The surface covered by this antibody Fv lies on a DUF6968 domain-containing protein from Streptomyces. It combines a largely nonpolar helical face, a strand bearing charged and aromatic side chains, a helical stretch near the N-terminus, and loops with acidic residues.

Target sequence: MTGGSVVDIQLGEVIAHRDVVADRKDGSSFPVAVRLWAPRRDSDPAGDWVCPCRLDGLGESRVWMIHGIDAVQALQLAFVCLKGQLAAVAEEEGLTFTWLGESGLAPGDVLG

Starting Fv: VH: QVQLQQSGADLVRPGASVKLSCTASGFTITIYDMHWVKQRPEQGLEWIGRINPLDGVTKYAPKFQDKATLTADTSSNTAYLQLSSLTSEDTAVYYCGREESPTSWGQGTTLTVSS VL: DIVMTQSQKLMSTSVGDRVSITCKASQIAYMLVAWYQQKPGQSPKPLIYLAVVRHTGVPDRFTGSGSGTDFTLTINNVQSDDLADYFCLQDASVRYTFGAGTKLELK

The two are predicted to dock like this:
């Protein structure tokens, strides 16, 4: 089993993940992965909760550190960020998604 | 305790290069993209680019593609902005910041390019 | 690149007023917009992220609204401490862009 990147190890345990296929208009496809880590307190004494989240396969691998007033809000906002990021790149590159054998999915269908 | 400490003000001559630093404390830059922003006197904010400190992958605004080079040294927890072929148009305050949501900014480095 | 247009470069207001600062994206930015406050000689201070969420410590008289292409920062009951420059930023693209800024000053 290939381990995650050094960044993945520093973020701890993945609490949610989903692998989908991104489908281009020309018929080609490529894998896309969504990952979220457990929300945790920021190290700053006055800090928020932070929910790390990540998208892979879309030209670069980026981790967003999504803050919220508590763990629930941080998690909810991480999904808002991920949906927005998926939607932005799908619009720019003309992508739809396939998940569990169903194709033609929009970003909202991928992340609820 | 999250802080970004930027290098001190600098006065340089046209045609030279300069390397500005941004050292993080209270967090490890390996898990945060680091951004750089330029602000000329009495003007708005211009995004220069970002770097992923772990793998060194960068993105630049087109206007800075041939002007700026972003690097990072994870062992010193420091991000760098190098500016080349300096002109008076490069006279500005330069800010570093970690990933935008929410952003923790450095105090800024004033660069003056003068003969 | 996505152009962020703040059509109001300068807005004059009075303490106690309600002010709305607008920002329009040239392409759909979904919820991926932030607002910053900057006072003279200071670093930009985050106010709003994901278009609508206040950053910790920001007074609740600051609200963000909008999605898609039209975004608004509203300041209710303006205080003298709110007199500053305000910038929107989009991070929907791999290349970030700021609006040109809106200066808020007293009448």
């Amino acid at each position: 089993m290939t381990g995650g990147s050094v960044v993945d190890i520093q973020l701890g345990e993945v609490i949610a993940h989903r692998d989908v296929v991104a489908d281009r208009k020309d018929g080609s496809s490529f894998p896309v992965a969504v990952r979220l880590w457990a929300p945790r307190r920021d190290s700053d004494p006055a800090g928020d909760w932070v929910c790390p989240c990540r998208l892979d396969g879309l030209g670069e691998s980026r981790v967003w550190m999504i803050h919220g007033i508590d763990a629930v809000q941080a998690l909810q906002l991480a999904f808002v960020c991920l949906k927005g990021q998926l939607a932005a790149v799908a619009e720019e590159e003309g992508l739809t998604f396939t998940w569990l054998g169903e194709s033609g999915l929009a970003p909202g269908d991928v992340l609820g | 305790q999250v802080q970004l400490q930027q290098s001190g003000a600098d006065l340089v001559r046209p045609g030279a290069s300069v390397k500005l630093s941004c050292t993080a404390s209270g967090f490890t830059i390996t898990i945060y993209d680091m951004h750089w922003v330029k602000q000329r006197p009495e003007q708005g904010l211009e995004w220069i680019g970002r770097i992923n400190p772990l793998d060194g992958v960068t993105k630049y605004a087109p206007k800075f593609q041939d002007k700026a080079t972003l690097t990072a040294d994870t062992s010193s927890n420091t991000a760098y902005l190098q500016l080349s072929s300096l002109t008076s148009e490069d006279t500005a305050v330069y800010y570093c910041g970690r990933e935008e949501s929410p952003t923790s900014w450095g105090q800024g480095t004033t660069l003056t390019v003068s003969s | 690149d996505i152009v962020m247009t703040q059509s109001q470069k300068l807005m004059s207001t009075s303490v106690g007023d309600r002010v709305s600062i607008t920002c329009k994206a040239s392409q759909i930015a979904y919820m991926l917009v932030a607002w910053y406050q900057q006072k003279p000689g200071q670093s930009p201070k985050p106010l709003i992220y994901l278009a609508v969420v206040r950053h910790t410590g920001v007074p609740d008289r600051f609200t963000g609204s909008g999605s898609g292409t039209d975004f608004t920062l509203t300041i209710n009951n303006v205080q003298s401490d709110d007199l500053a420059d305000y910038f929107c930023l989009q991070d929907a693209s791999v290349r970030y862009t700021f609006g040109a800024g809106t200066k808020l000053e007293l009448k």

Residues are numbered sequentially along each chain, not by an antibody scheme. All structures and effects on binding described here come from computational prediction, not from laboratory measurement. Each candidate is built on and compared with the current lead, the best design so far.

Problem: What does heavy-chain L54D, in CDR-H2, do to the starting design?

Solution: Predicted affinity rises, and this candidate becomes the current lead. Heavy-chain Leu54 rests against target Val6 and Val7, while the aspartate keeps only Val7. Elsewhere, heavy-chain Asn52 and Ser101 gain hydrogen bonds to the backbones of target Ser61 and His67, respectively, and heavy-chain Glu99 meets target Trp64. Heavy-chain Thr30 loses its hydrogen bond to target Gln10. The benefit may come from this wider resettling more than from the aspartate itself.

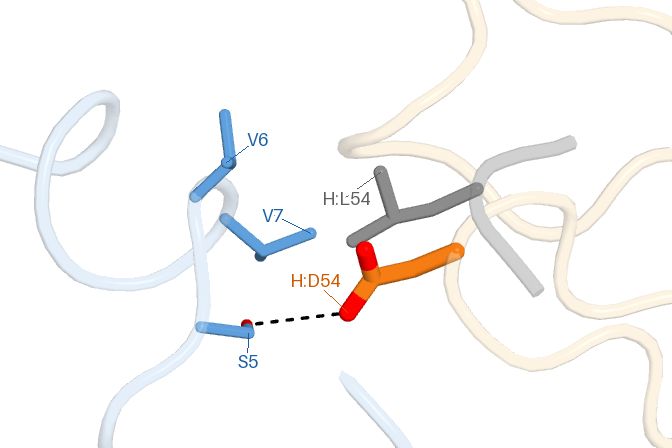
Heavy-chain L54D beside target Ser5, Val6 and Val7, with the old side chain gray, the new one orange and target residues blue. Throughout, dashed lines are the polar contacts of just the one model drawn; the description keeps to bonds found in a majority of the models.

Problem: How does the same exchange fare in CDR-L2, as light-chain L50D?

Solution: It is predicted to be severely damaging and is dropped. Light-chain Leu50 lies against target Leu77 and Cys81 on the helical face, whereas the mutant cannot be placed reliably on the target. A likely reason is that a carboxylate would have to shed water to enter this nonpolar patch, with no opposite charge to compensate.

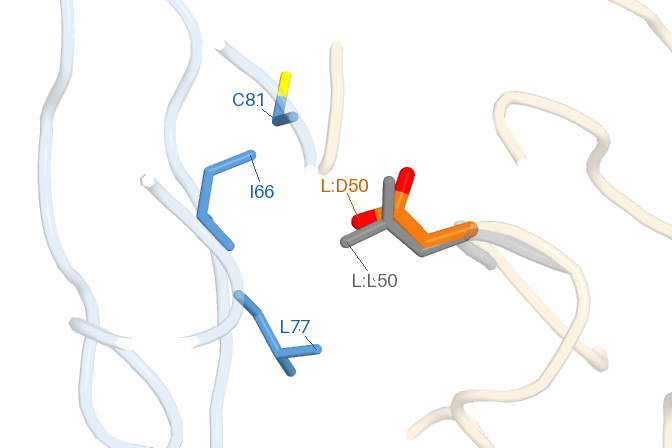
Light-chain L50D, overlaid on the current lead's pose, with target Ile66, Leu77 and Cys81.

Problem: What follows from heavy-chain I31V+R50Y, in CDR-H1 and CDR-H2, together with light-chain I28S in CDR-L1?

Solution: Predicted affinity falls steeply, so the current lead stands. Before the change, heavy-chain Ile31 touches target Gln10 and Met65, and light-chain Ile28 only grazes target Glu91. Heavy-chain Arg50 forms a salt bridge with target Glu60 and lies against target Arg62 despite their like charges. The candidate has no dependable binding geometry. Loss of the salt bridge is a plausible cause, but the mutations are not separated here.

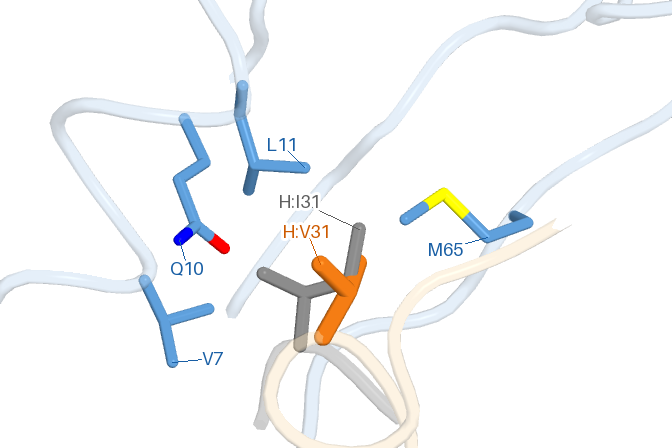
Heavy-chain I31V with target Val7, Gln10, Leu11 and Met65.

Problem: What happens with heavy-chain R50S alone?

Solution: The mutation is predicted to be highly damaging and is not kept. Serine can neither pair charges with target Glu60 nor offer a long side chain to target Arg62, and again no trustworthy complex emerges. Since both candidates lacking heavy-chain Arg50 fare so poorly, its salt bridge and packing appear to outweigh any repulsion from the target's arginine.

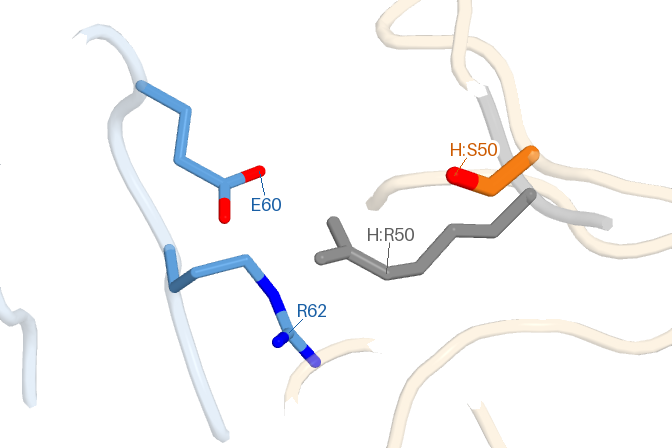
Heavy-chain R50S, overlaid on the current lead's pose, with target Glu60 and Arg62.

Problem: Heavy-chain Y32T exchanges an aromatic ring in CDR-H1 for a small polar side chain. What is the effect?

Solution: A large fall in predicted affinity rules it out. Heavy-chain Tyr32 leans on target Met65, but threonine finds no lasting contact. Heavy-chain Glu99 shifts onto that methionine, giving up target Trp64 and its salt bridge with target Arg62, and heavy-chain Glu100 loses its hydrogen bond to target His67. A new backbone hydrogen bond from heavy-chain Gly26 to target Ser43 and a salt bridge from heavy-chain Arg98 to target Asp42 do not compensate. The ring probably helps keep CDR-H3 aligned with the strand.

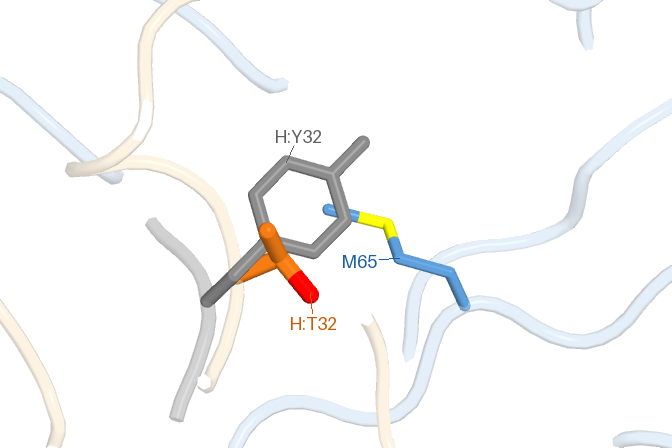
Heavy-chain Y32T with target Met65.

Problem: Does adding a methyl group in CDR-L3, through light-chain S93T, matter?

Solution: It is predicted to be damaging, and the serine stays. Light-chain Ser93 just brushes target Glu92, while threonine makes no persistent contact. The hydrogen bond from heavy-chain Ser101 to the backbone of target His67 also disappears. These small changes do not clearly explain the decline.

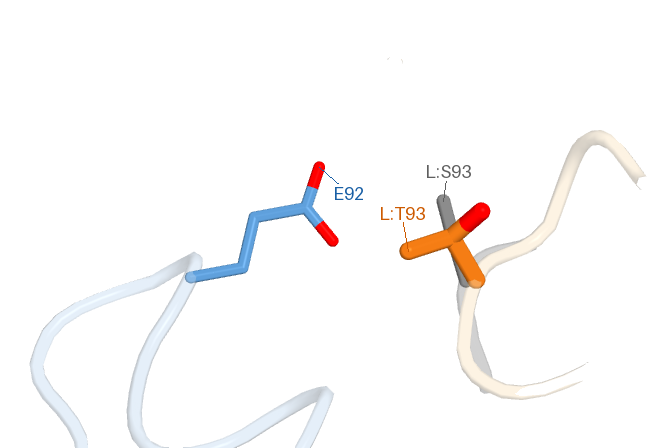
Light-chain S93T with target Glu92.

Problem: What comes of removing a charge from the same loop with light-chain D91S?

Solution: The mutation is predicted to be advantageous and joins the current lead. Both residues hydrogen-bond to target Gln85 through their backbone, so the carboxylate is not needed for that link. Serine may spare the cost of holding a charge at the interface without a partner on the target. The bond between heavy-chain Ser101 and target His67 is lost here too, suggesting that it is dispensable.

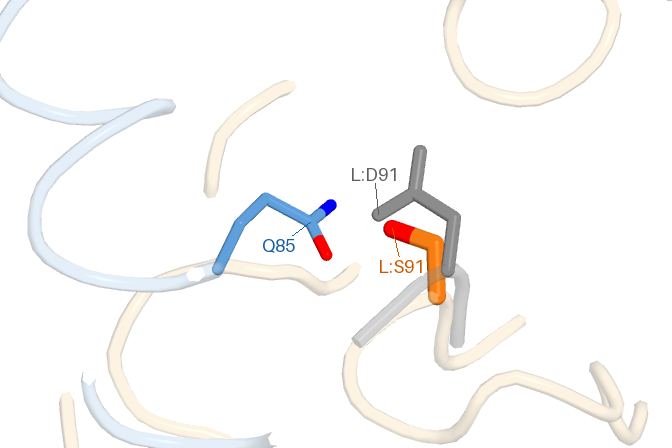
Light-chain D91S with target Gln85.

Problem: How does CDR-H1 respond to heavy-chain I31L, which moves a side-chain branch?

Solution: Predicted affinity is about unchanged, and the current lead remains. Heavy-chain Ile31 now contacts target Val7, Gln10 and Met65, and leucine retains all but the methionine. Either nonpolar shape seems adequate against the N-terminal helix.

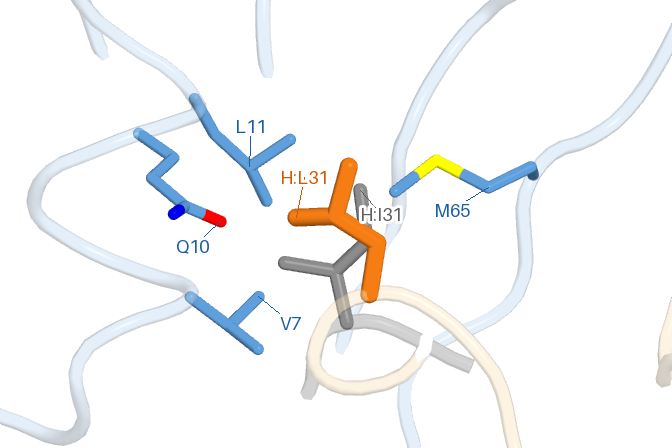
Heavy-chain I31L with target Val7, Gln10, Leu11 and Met65.

Problem: What if heavy-chain I31L is combined with light-chain V52T+V53A in CDR-L2?

Solution: Predicted affinity rises, and all three mutations enter the current lead. Heavy-chain Leu31 again touches target Val7 and Gln10 but not Met65. Light-chain position 52 has no stable target contact as valine or threonine, and light-chain Ala53 reaches target Leu77 as the valine does. Because heavy-chain I31L alone is neutral, the gain presumably involves the light-chain pair or the combination. The contacts do not reveal how.

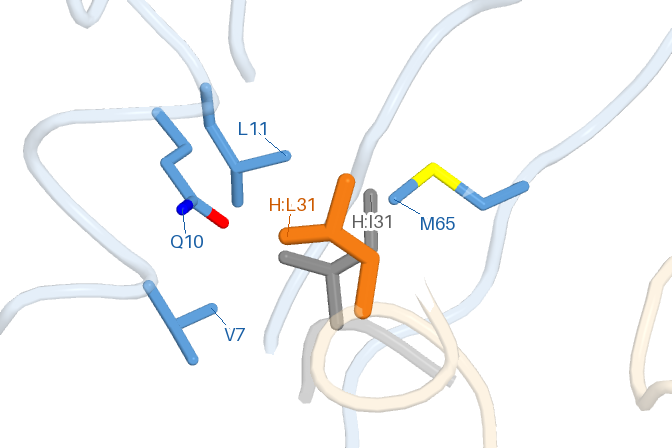
Heavy-chain I31L in the combined candidate, with target Val7, Gln10, Leu11 and Met65.

Problem: What does a more hydrophobic CDR-H1 residue, from heavy-chain T30I, do?

Solution: It is predicted to be tolerated, without benefit, and is not adopted. Heavy-chain Thr30 skims target Val7 and Gln10, whereas isoleucine settles against the valine. The added nonpolar contact may be too peripheral to matter.

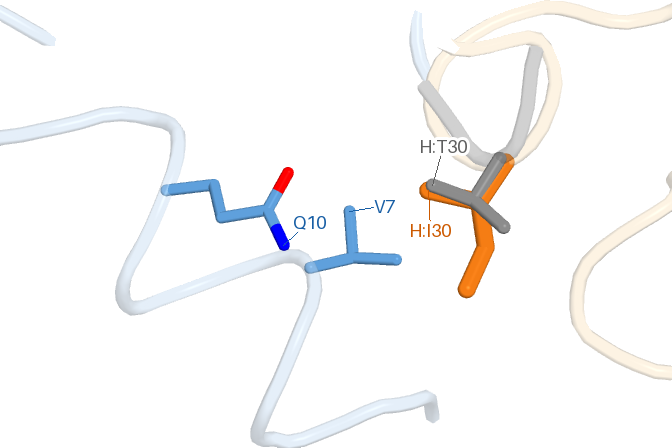
Heavy-chain T30I with target Val7 and Gln10.

Problem: Light-chain L32I+Y49F+L50I makes conservative exchanges in CDR-L1, the framework and CDR-L2. How does it compare?

Solution: Predicted affinity falls, and the set is discarded. Light-chain Leu32 covers target Gly84 and Gln85, but isoleucine reaches only the glycine. Light-chain Phe49 still lies against target His67 and Leu77, yet lacks the hydroxyl that bonds to the histidine's backbone. Light-chain Ile50 keeps target Leu77 and trades Cys81 for Val80. The missing hydrogen bond and the altered fit of branched side chains could each contribute, though none is tested alone.

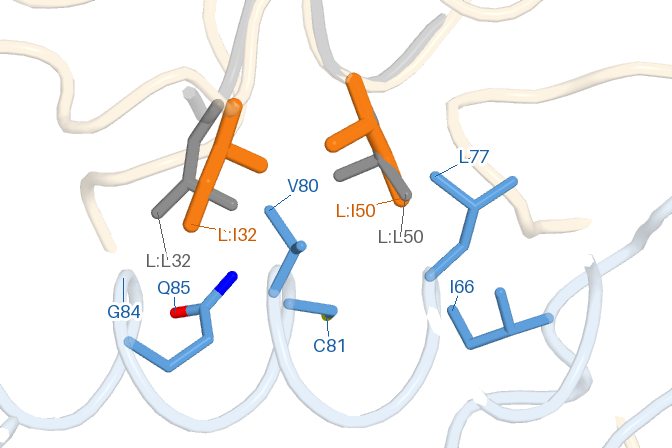
Light-chain L32I+L50I with target Ile66, Leu77, Val80, Cys81, Gly84 and Gln85.

Problem: What is the result of placing an acid in CDR-H1 with heavy-chain T28D?

Solution: Predicted affinity holds level, leaving the current lead in place. Heavy-chain Thr28 has no regular partner on the target, while aspartate accepts a hydrogen bond from target Gln10. Such a bond may merely replace one that water would otherwise supply.

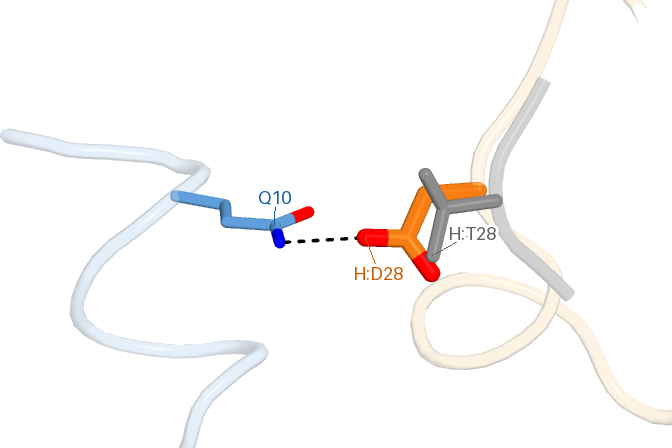
Heavy-chain T28D with target Gln10.

Problem: How does heavy-chain T28D+T30I behave alongside light-chain R95P in CDR-L3?

Solution: The combination is predicted to be tolerated but no better, so it is set aside. Heavy-chain Asp28 now only grazes target Gln10, and heavy-chain Ile30 rests on target Val6. Light-chain position 95 makes no consistent target contact with either side chain. Heavy-chain Glu100 gains a salt bridge to target Arg62 and a hydrogen bond to target Trp64, while light-chain Ser91 and Tyr96 lose their hydrogen bonds to target Gln85 and Arg62, respectively. Gains and losses may cancel.

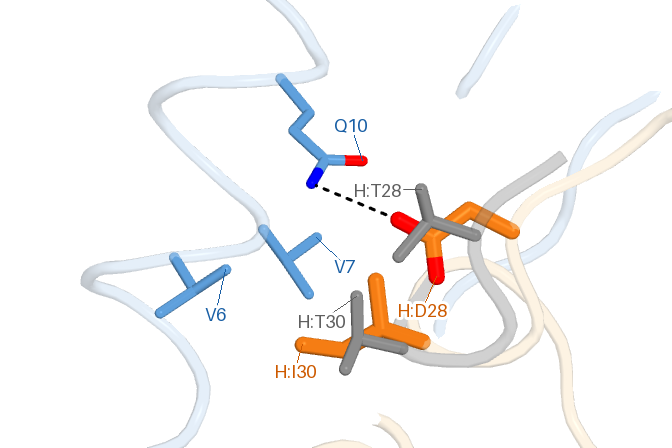
Heavy-chain T28D+T30I with target Val6, Val7 and Gln10.

Problem: What happens when light-chain M31K brings a positive charge into CDR-L1?

Solution: Little changes in predicted affinity, and the methionine is retained. Both side chains touch target Val80, and heavy-chain Ser101 picks up a contact with target Ile66. Lysine's long hydrocarbon stem can probably stand in for methionine while its charged tip stays in water.

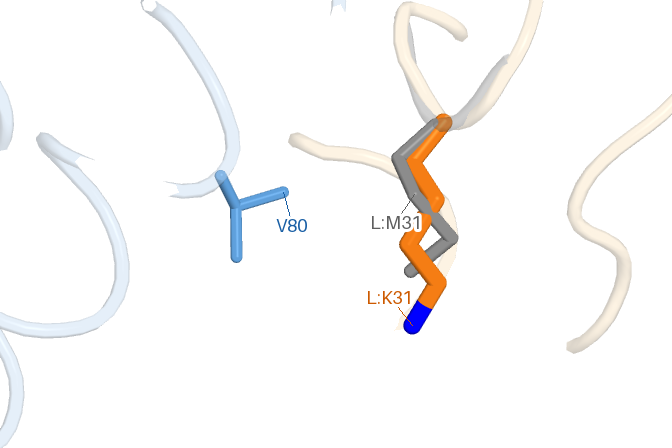
Light-chain M31K with target Val80.

Problem: Does heavy-chain T58I, in CDR-H2, make a difference?

Solution: It is predicted to be neutral and is not carried forward. Neither threonine nor isoleucine engages the target steadily, which probably explains the indifference.

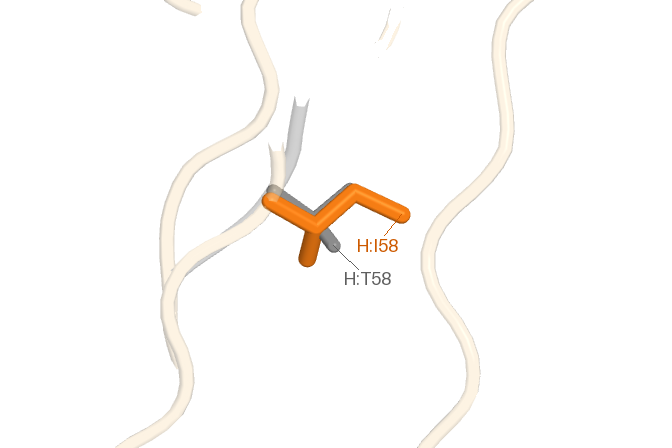
Heavy-chain T58I, with no target residue near enough to be drawn.

The best design overall carries heavy-chain I31L+L54D and light-chain V52T+V53A+D91S. It is predicted to be far better than the starting Fv, and its interface is modelled with confidence.

Final Fv: VH: QVQLQQSGADLVRPGASVKLSCTASGFTITLYDMHWVKQRPEQGLEWIGRINPDDGVTKYAPKFQDKATLTADTSSNTAYLQLSSLTSEDTAVYYCGREESPTSWGQGTTLTVSS VL: DIVMTQSQKLMSTSVGDRVSITCKASQIAYMLVAWYQQKPGQSPKPLIYLATARHTGVPDRFTGSGSGTDFTLTINNVQSDDLADYFCLQSASVRYTFGAGTKLELK

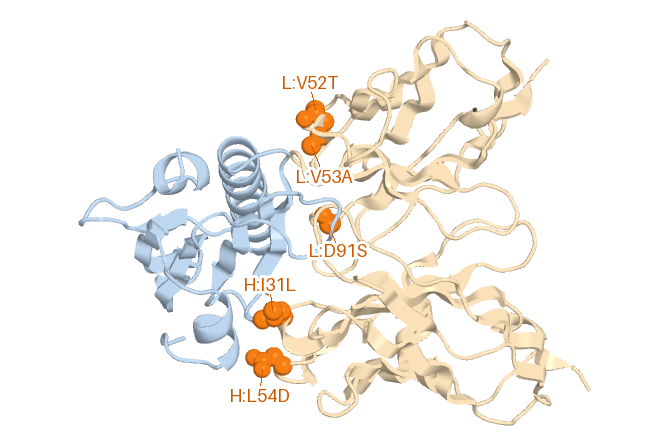
The whole final complex, with the target pale blue, the binder pale orange and side chains that differ from the start shown as orange spheres.

Along the target's strand and adjoining loop, the predictions favor complementary charges: heavy-chain Arg50 facing target Glu60, and heavy-chain Asp33 and Glu99 facing target Arg62, supported by a hydrogen bond from light-chain Tyr96. They also favor the aromatic heavy-chain Tyr32 against target Met65. On the helical face, the preferred set is light-chain Leu50 over target Leu77 and Cys81, light-chain Leu32 over target Gly84 and Gln85, and light-chain Tyr49, whose hydroxyl reaches the backbone of target His67. Light-chain Tyr30 extends this cover to target Ala87 and Ala88, although no alternative is tested there.

The predictions also prefer serine to aspartate at light-chain position 91, and aspartate to leucine at heavy-chain position 54. Heavy-chain positions 28, 30, 31 and 58 and light-chain position 31 allow some variation, but extra contacts near the target's N-terminus bring no clear predicted gain. The changes to avoid are an acid at light-chain position 50, removal of heavy-chain Arg50 or the ring of heavy-chain Tyr32, threonine at light-chain position 93, and the joint replacement of light-chain Leu32, Tyr49 and Leu50, even by close relatives.